The target was a ribonuclease P protein component from the Microgenomates group: MLPRCHRLPSFDTRQVLRAGKRITDNNMQLIYQPAHVSGNRFAFVVGTRVDKRATVRNRVRRLLRESVQHSIPSLIGSWDVVVIAKKPFIGQNQKDVEQEIRDMFIRGKLVSPISGTL

The starting binder was a nanobody, numbered here sequentially along its chain: QVQLVETGGGLVQPGGSLRLSCTASGFTSDDYVSNWVRQAPGKGLEWLSGIYDDDGTTYYADSVKGRFTISRDNAKNTLYLQMNSLQPDDTAVYFCAKVRLYYSGGGYYYSTKIYWGQGTQVTVSS

Here is the predicted structure of the unmutated complex.
């Protein structure tokens, strides 16, 4: 679970969904904008279109949350971010999802390629 | 072939300012991220700031946010770091560095190759 300082409240989630920049791949969509507060805040959306079984959706939500948590030290700036799952991540483990999250963060310019490797 | 050369280092008193320059040659595209990195005596490398060559988006480490400003002049192929409110613990060798971004196979990658300048010494002492 993310610390409270990294959880995006419902009101701010709606603002990101309305006005944020969008990047999409096969498995997920990243919607993000500059935060009004210092730090990076996240919401995870895993709807029934991903899978109607709660156990599958809970697995997907956990994979996303843990992947983002591992990426937080590499983030540059202050962002409000919504991560939307599109598929149930069948055949993907934590490492696969984490790499996809990092690739999306690089595409969105939320991480510097150098800062994570020093 | 490619070269990065830092200038503008020197001795400055606490509270003072310096502007570092990094002149790039041989880089023929804008798919790089340009960076400032420092190494204090006896310490490892510390990333300070980055700027995306394509659209100018800038980023800062928390340790320098509000005091340092990264910028570039595309006409001169020069990256700048304006450093204000300098303190003794800012004493370090300052490097510019470039790393390329690639899109391949449905994912985003950065090169493991980092191009480095030679560094310029900044010393903050009373």
């Amino acid at each position: 679970m993310l610390p409270r300082c990294h959880r995006l409240p419902s009101f701010d989630t709606r603002q990101v969904l309305r006005a944020g920049k969008r990047i999409t791949d096969n498995n997920m969509q990243l919607i993000y904008q500059p935060a009004h507060v210092s730090g990076n805040r996240f919401a995870f959306v895993v709807g029934t279109r991903v899978d109607k079984r709660a156990t599958v959706r809970n697995r997907v939500r956990r994979l996303l949350r843990e992947s983002v948590q591992h990426s937080i030290p590499s983030l540059i700036g202050s962002w409000d971010v919504v991560v939307i799952a599109k598929k149930p991540f069948i055949g993907q483990n934590q490492k696969d999802v984490e790499q996809e999250i990092r690739d999306m963060f690089i595409r969105g310019k939320l991480v510097s390629p150098i800062s994570g490797t020093l | 072939q490619v070269q990065l050369v830092e200038t503008g280092g020197g001795l400055v008193q606490p509270g003072g300012s310096l502007r570092l320059s990094c002149t790039a040659s041989g880089f023929t595209s804008d798919d790089y991220v340009s960076n400032w990195v420092r190494q204090a005596p006896g310490k490892g490398l510390e990333w300070l700031s980055g700027i995306y060559d394509d659209d100018g988006t800038t980023y800062y480490a928390d340790s320098v946010k509000g005091r340092f400003t990264i910028s570039r002049d595309n006409a001169k192929n020069t990256l700048y770091l304006q450093m204000n409110s300098l303190q003794p613990d800012d004493t370090a060798v300052y490097f510019c560095a470039k790393v390329r971004l690639y899109y391949s196979g449905g994912g985003y990658y950065y090169s493991t190759k980092i191009y480095w300048g030679q560094g310029t010494q900044v010393t903050v002492s009373s």

The site combined a target helix, carrying Asp103, Ile106 and Arg107, with the loop running from Lys109 to Leu118 and another around Ile76. The binder's CDR3 loop lay against the helix and target Pro113 and Ile114, its CDR2 surrounded target Lys109, and its framework met the end of the target chain. All structures and binding effects described here were computed, and experiments might show something different.

The first variant changed binder Tyr52 to Phe and Tyr108 to Phe. Tyr52 had rested on target Lys109 and hydrogen-bonded to the backbone of target Val111, while Tyr108 had covered target Asp103, Ile106 and Arg107. The pair was predicted to be harmful, and no reliable binding arrangement emerged. Both rings lost their hydroxyl, so the missing bond from position 52 was one possible cause.

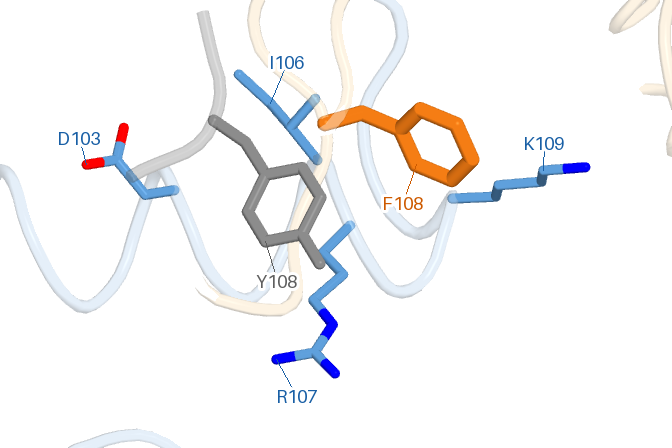
Tyr108 to Phe, overlaid on the parent pose, with the old side chain gray, the new one orange, and target Asp103, Ile106, Arg107 and Lys109 blue. Here and below, any dashes link polar atoms that lie close in one sampled model; the description keeps to bonds found in a majority of the models.

Next came Asn35 to Ser and Tyr52 to Lys. Binder Asn35, in CDR1, had touched target Ile114, and Tyr52 had held target Lys109 and Val111. These changes were predicted to destabilize the complex. The binder's placement was uncertain, though a positive charge beside target Lys109 could have been repelled.

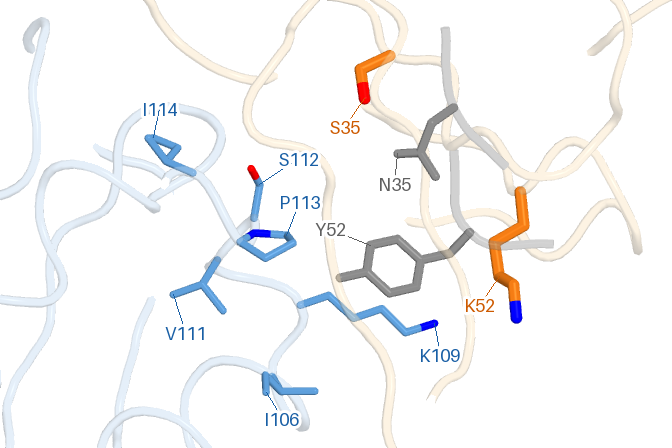
Tyr52 to Lys and Asn35 to Ser, near target Lys109, Val111 and Ile114.

Asn35 to Ala was paired with Asp54 to Lys, altering the binder's contact with target Ile114 and its salt bridge to target Lys109. The prediction was a harmful effect. There was no dependable structure to inspect, but the charge reversal may have turned attraction into repulsion.

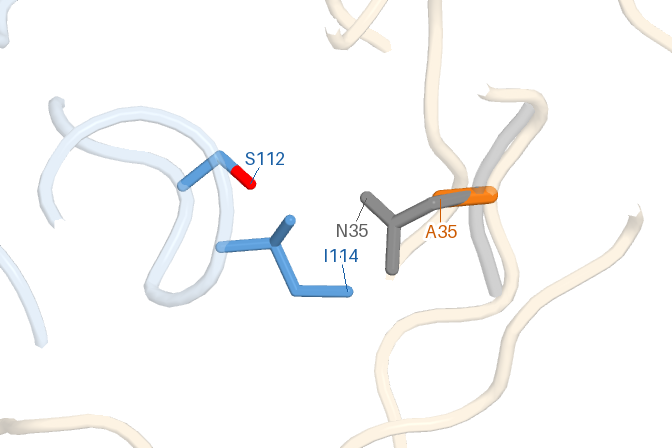
Asn35 to Ala, overlaid on the parent pose, beside target Ser112 and Ile114.

Another variant combined Thr57 to Ala in CDR2 with Leu101 to Ile in CDR3. The threonine had only grazed target Lys109, and the leucine had leaned on target Ile106. Together they were predicted to be harmful. The binder could not be placed reliably, and the old contacts did not explain why.

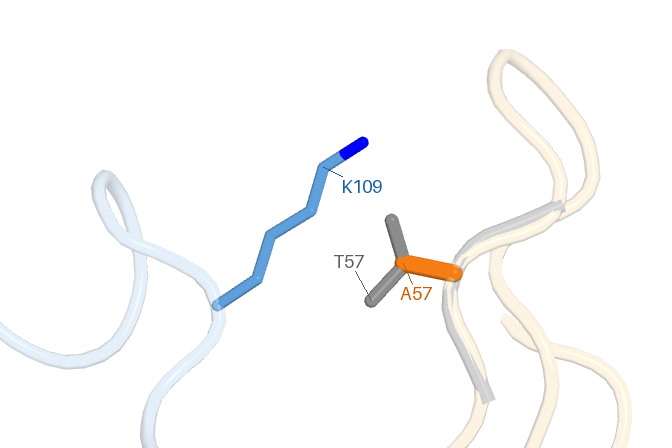
Thr57 to Ala, overlaid on the parent pose, beside target Lys109.

Binder Tyr52 to Ser was then tested alone, replacing the side chain that met target Lys109 and Val111. It was predicted to destabilize the complex and left the binding geometry unresolved. Serine has a hydroxyl too, so tyrosine's reach and aromatic surface probably mattered.

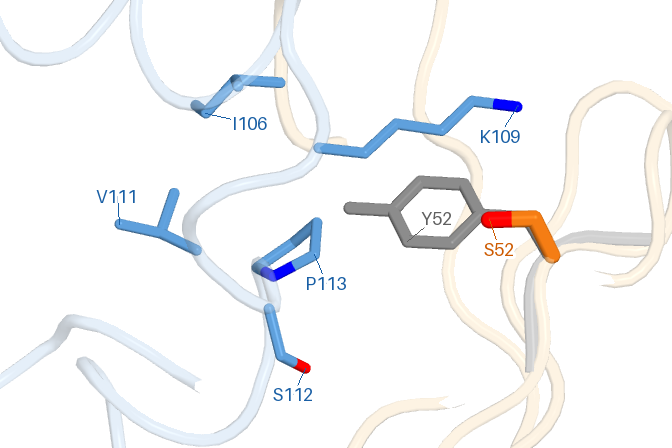
Tyr52 to Ser, overlaid on the parent pose, near target Lys109, Val111 and Pro113.

Asp54 to Lys returned with Tyr108 to Trp. These binder positions had supplied the salt bridge to target Lys109 and the ring against the target helix. This combination was predicted to be harmful, with no trustworthy placement. Charge repulsion, the bulkier ring or both could have been responsible.

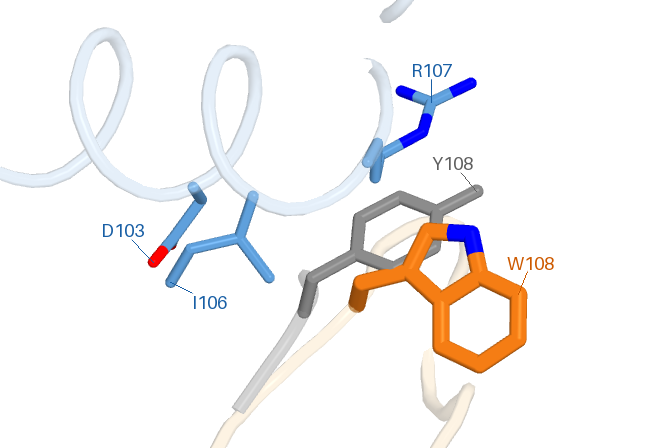
Tyr108 to Trp, with target Asp103, Ile106 and Arg107.

Within CDR3, Tyr108 to His was made alongside Tyr110 to Phe. The first tyrosine had lain across target Asp103, Ile106 and Arg107, and the second against target Ile106 and Pro113. The changes were predicted to stabilize the complex greatly, and both entered the parent sequence. His108 hydrogen-bonded to target Asp103 through both backbone and side chain, and still touched target Ile106 and Arg107. Phe110 kept its neighbors and added target Val111 and Ser112. A polar ring plausibly suited the acid and a nonpolar ring the hydrophobic patch, but neither change could be credited alone.

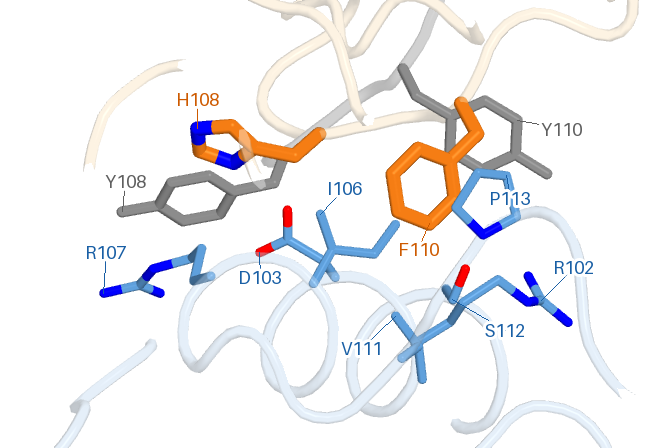
Tyr108 to His and Tyr110 to Phe, among target Asp103, Ile106, Arg107, Val111 and Pro113.

On this new parent sequence, Asn35 to Trp accompanied Phe110 to Lys. Asn35 had contacted target Ile114, and Phe110 the patch around target Ile106 and Pro113. The variant was predicted to be very harmful and had no clear binding mode. Tryptophan may have crowded the target loop, while lysine would have put a charge on a largely nonpolar surface.

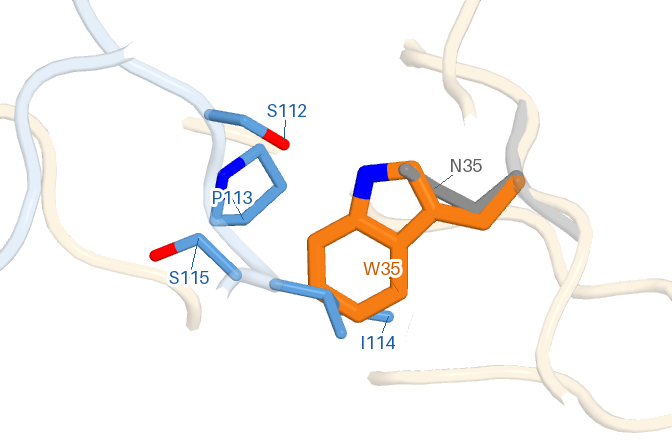
Asn35 to Trp, overlaid on the parent pose, with target Ser112 through Ser115.

Binder Gly107 to Arg added a side chain where CDR3 had merely brushed target Asp103. This was predicted to be helpful and was carried forward. The arginine lay against target Gln99, Glu100 and Asp103, while binder Val37 and Trp47 picked up contact with target Leu118. Its length and positive charge probably suited this acidic stretch of helix, although no salt bridge appeared in this structure.

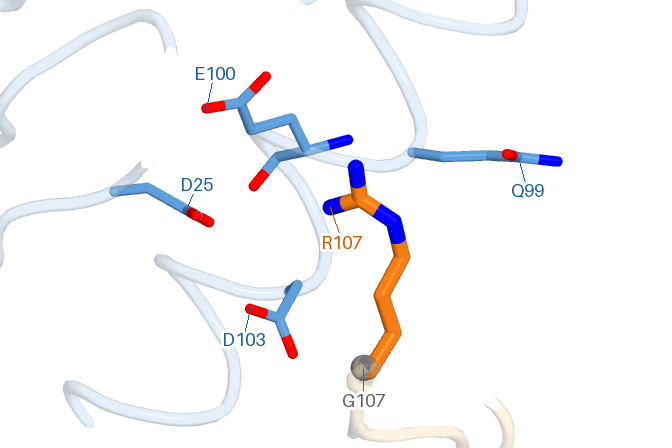
Gly107 to Arg, with target Asp25, Gln99, Glu100 and Asp103.

The following variant carried Tyr52 to Thr and His108 to Tyr, replacing the binder's hydrogen-bond partners for target Val111 and Asp103. Destabilization was predicted. Thr52 made no lasting contact, and Tyr108 formed backbone hydrogen bonds with target Gln99 and Asp103 but lacked histidine's side-chain bond. Either loss might have counted, as might a shift of binder Trp47 along the target loop.

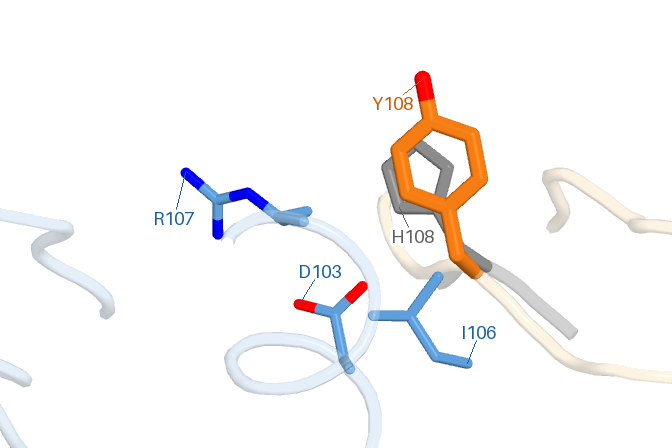
His108 to Tyr, beside target Asp103, Ile106 and Arg107.

In CDR2, Tyr52 to Val was joined by Asp55 to Gly. Both old residues had pressed against target Lys109, Asp55 forming a salt bridge and Tyr52 also bonding to target Val111. The pair was predicted to destabilize the complex severely. No convincing arrangement was found, perhaps because the lysine lost an aromatic neighbor and a charge partner at once.

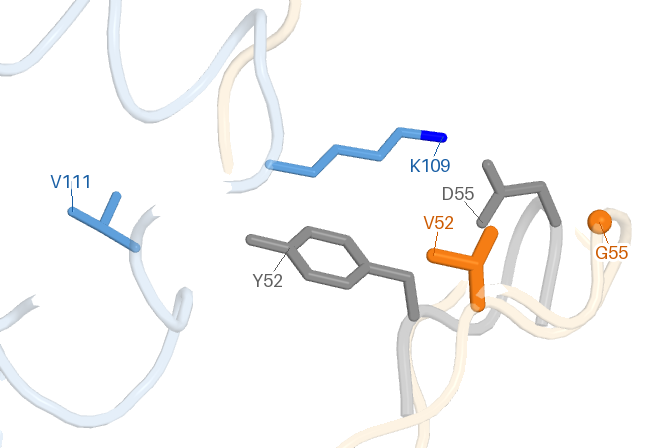
Tyr52 to Val and Asp55 to Gly, with target Lys109 and Val111.

Binder Tyr59 to His and His108 to Gln came next. Tyr59 had touched target Ile76 and bonded to the backbone of target Lys109, while His108 had gripped the target helix. The changes were predicted to be harmful. His59 preserved the tyrosine's contacts, but Gln108 lost the side-chain bond to target Asp103 and the contact with target Arg107. That pointed toward position 108 without isolating it.

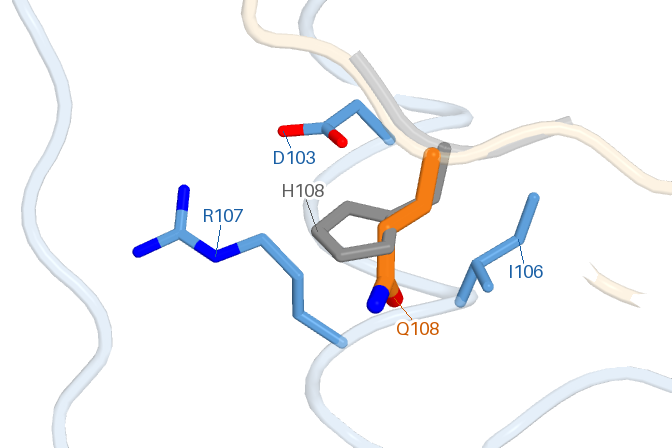
His108 to Gln, near target Asp103, Ile106 and Arg107.

Leu101 to His and Phe110 to Tyr altered two binder residues that had shared target Ile106, with Phe110 also reaching target Val111 and Pro113. A strongly harmful effect was predicted. His101 had no stable contact, and Tyr110 left target Val111, met target Asp103 and bonded to the backbone of target Arg107. In CDR2, the Tyr52 hydrogen bond and Asp54 salt bridge disappeared. Added polarity at the hydrophobic patch may have shifted the whole binder.

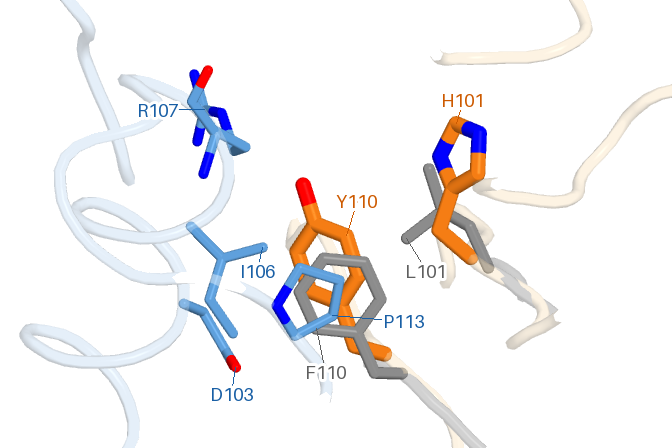
Phe110 to Tyr and Leu101 to His, with the parent overlaid on the variant's pose, near target Asp103, Ile106, Arg107 and Pro113.

Thr112 to Lys changed a CDR3 residue that had no persistent contact with the target. It was predicted to be harmless but offered no clear gain, and the parent sequence stayed as it was. The lysine also remained out of contact, which probably explained the tolerance, although binder Arg107 gained a salt bridge to target Glu100.

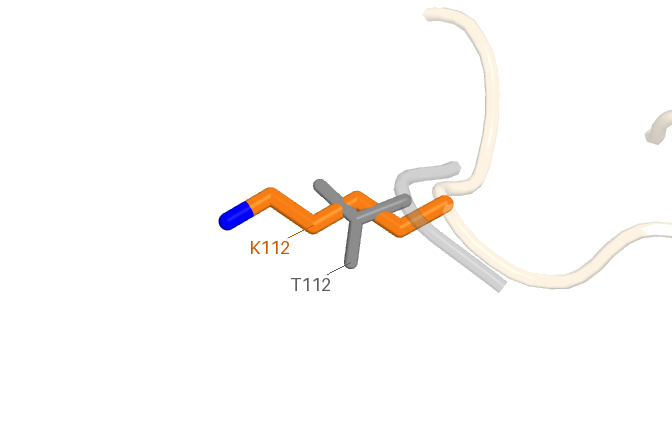
Thr112 to Lys, with no target residue close enough to draw.

Binder Arg107 to Asn shortened the side chain that had spanned target Gln99, Glu100 and Asp103. This single change was predicted to destabilize the complex sharply. Asparagine reached only target Asp103, supporting the idea that length, positive charge or both were valuable here.

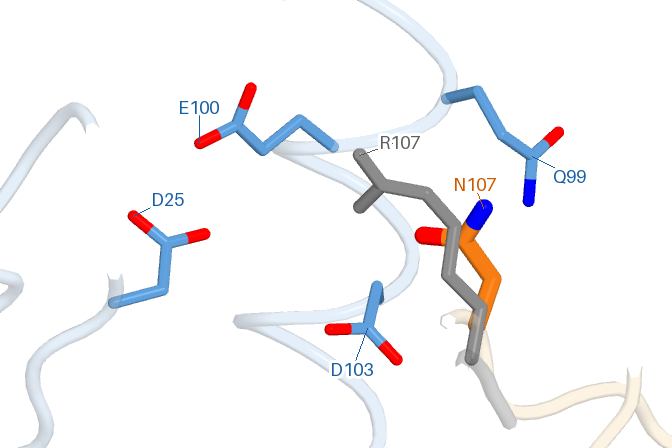
Arg107 to Asn, with target Asp25, Gln99, Glu100 and Asp103.

Binder Asp54 to Ser was combined with Ile114 to Val. The aspartate had formed a salt bridge with target Lys109, and the isoleucine had touched the target's own Ile114. The pair was predicted to be helpful and was kept. Ser54 made no steady contact, while Val114 still met target Ile114. Binder Leu45 exchanged packing for a backbone hydrogen bond with target Leu118, and binder Trp47 moved from target Ile114 to Pro113 and Thr117. This resettling may have outweighed the lost salt bridge, though which change caused it remained unclear.

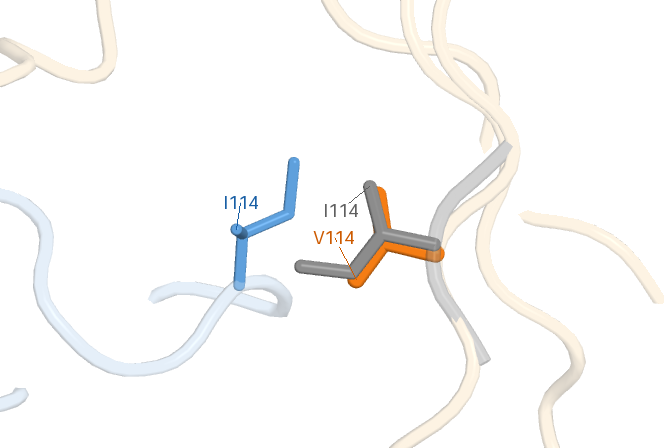
Binder Ile114 to Val, beside target Ile114.

That variant was the best overall, predicted to form a far more stable complex than the start. It carried Asp54 to Ser, Gly107 to Arg, Tyr108 to His, Tyr110 to Phe and Ile114 to Val: QVQLVETGGGLVQPGGSLRLSCTASGFTSDDYVSNWVRQAPGKGLEWLSGIYDSDGTTYYADSVKGRFTISRDNAKNTLYLQMNSLQPDDTAVYFCAKVRLYYSGGRHYFSTKVYWGQGTQVTVSS

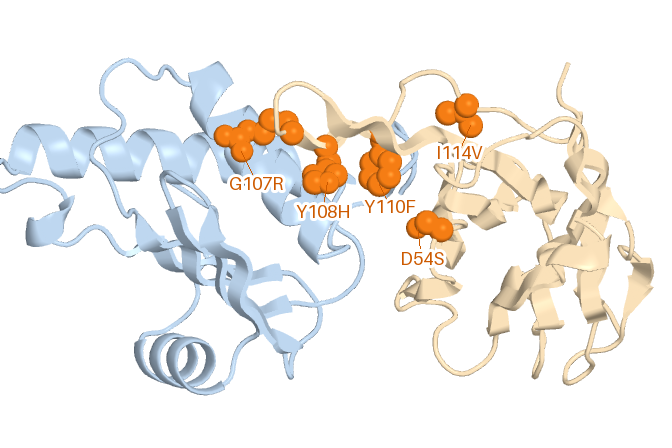
The final complex, with the target pale blue, the binder pale orange and the side chains that differ from the start as orange spheres.

The predictions favored a CDR3 matched to the mixed chemistry of the target helix. Binder position 107 was best long and positive, its arginine ending in salt bridges with target Asp25, Glu100 and Asp103. A hydrogen-bonding histidine at 108 and a nonpolar phenylalanine at 110, against target Ile106 and Pro113, were favored as a pair. In CDR2, the preferred design kept Tyr52 and Tyr59 against target Lys109 but could do without the salt bridge from position 54. Binder Asn35, Val99, Val114 and Trp116 surrounded target Ile114, while framework Leu45 and Trp47 held the target's tail.

The clearest things to avoid were shrinking binder Tyr52 and replacing binder Arg107 with a short, neutral residue. Paired changes also argued, less directly, against replacing binder Asn35 or Leu101, placing lysine near target Lys109, and bringing polar or charged groups to binder position 110.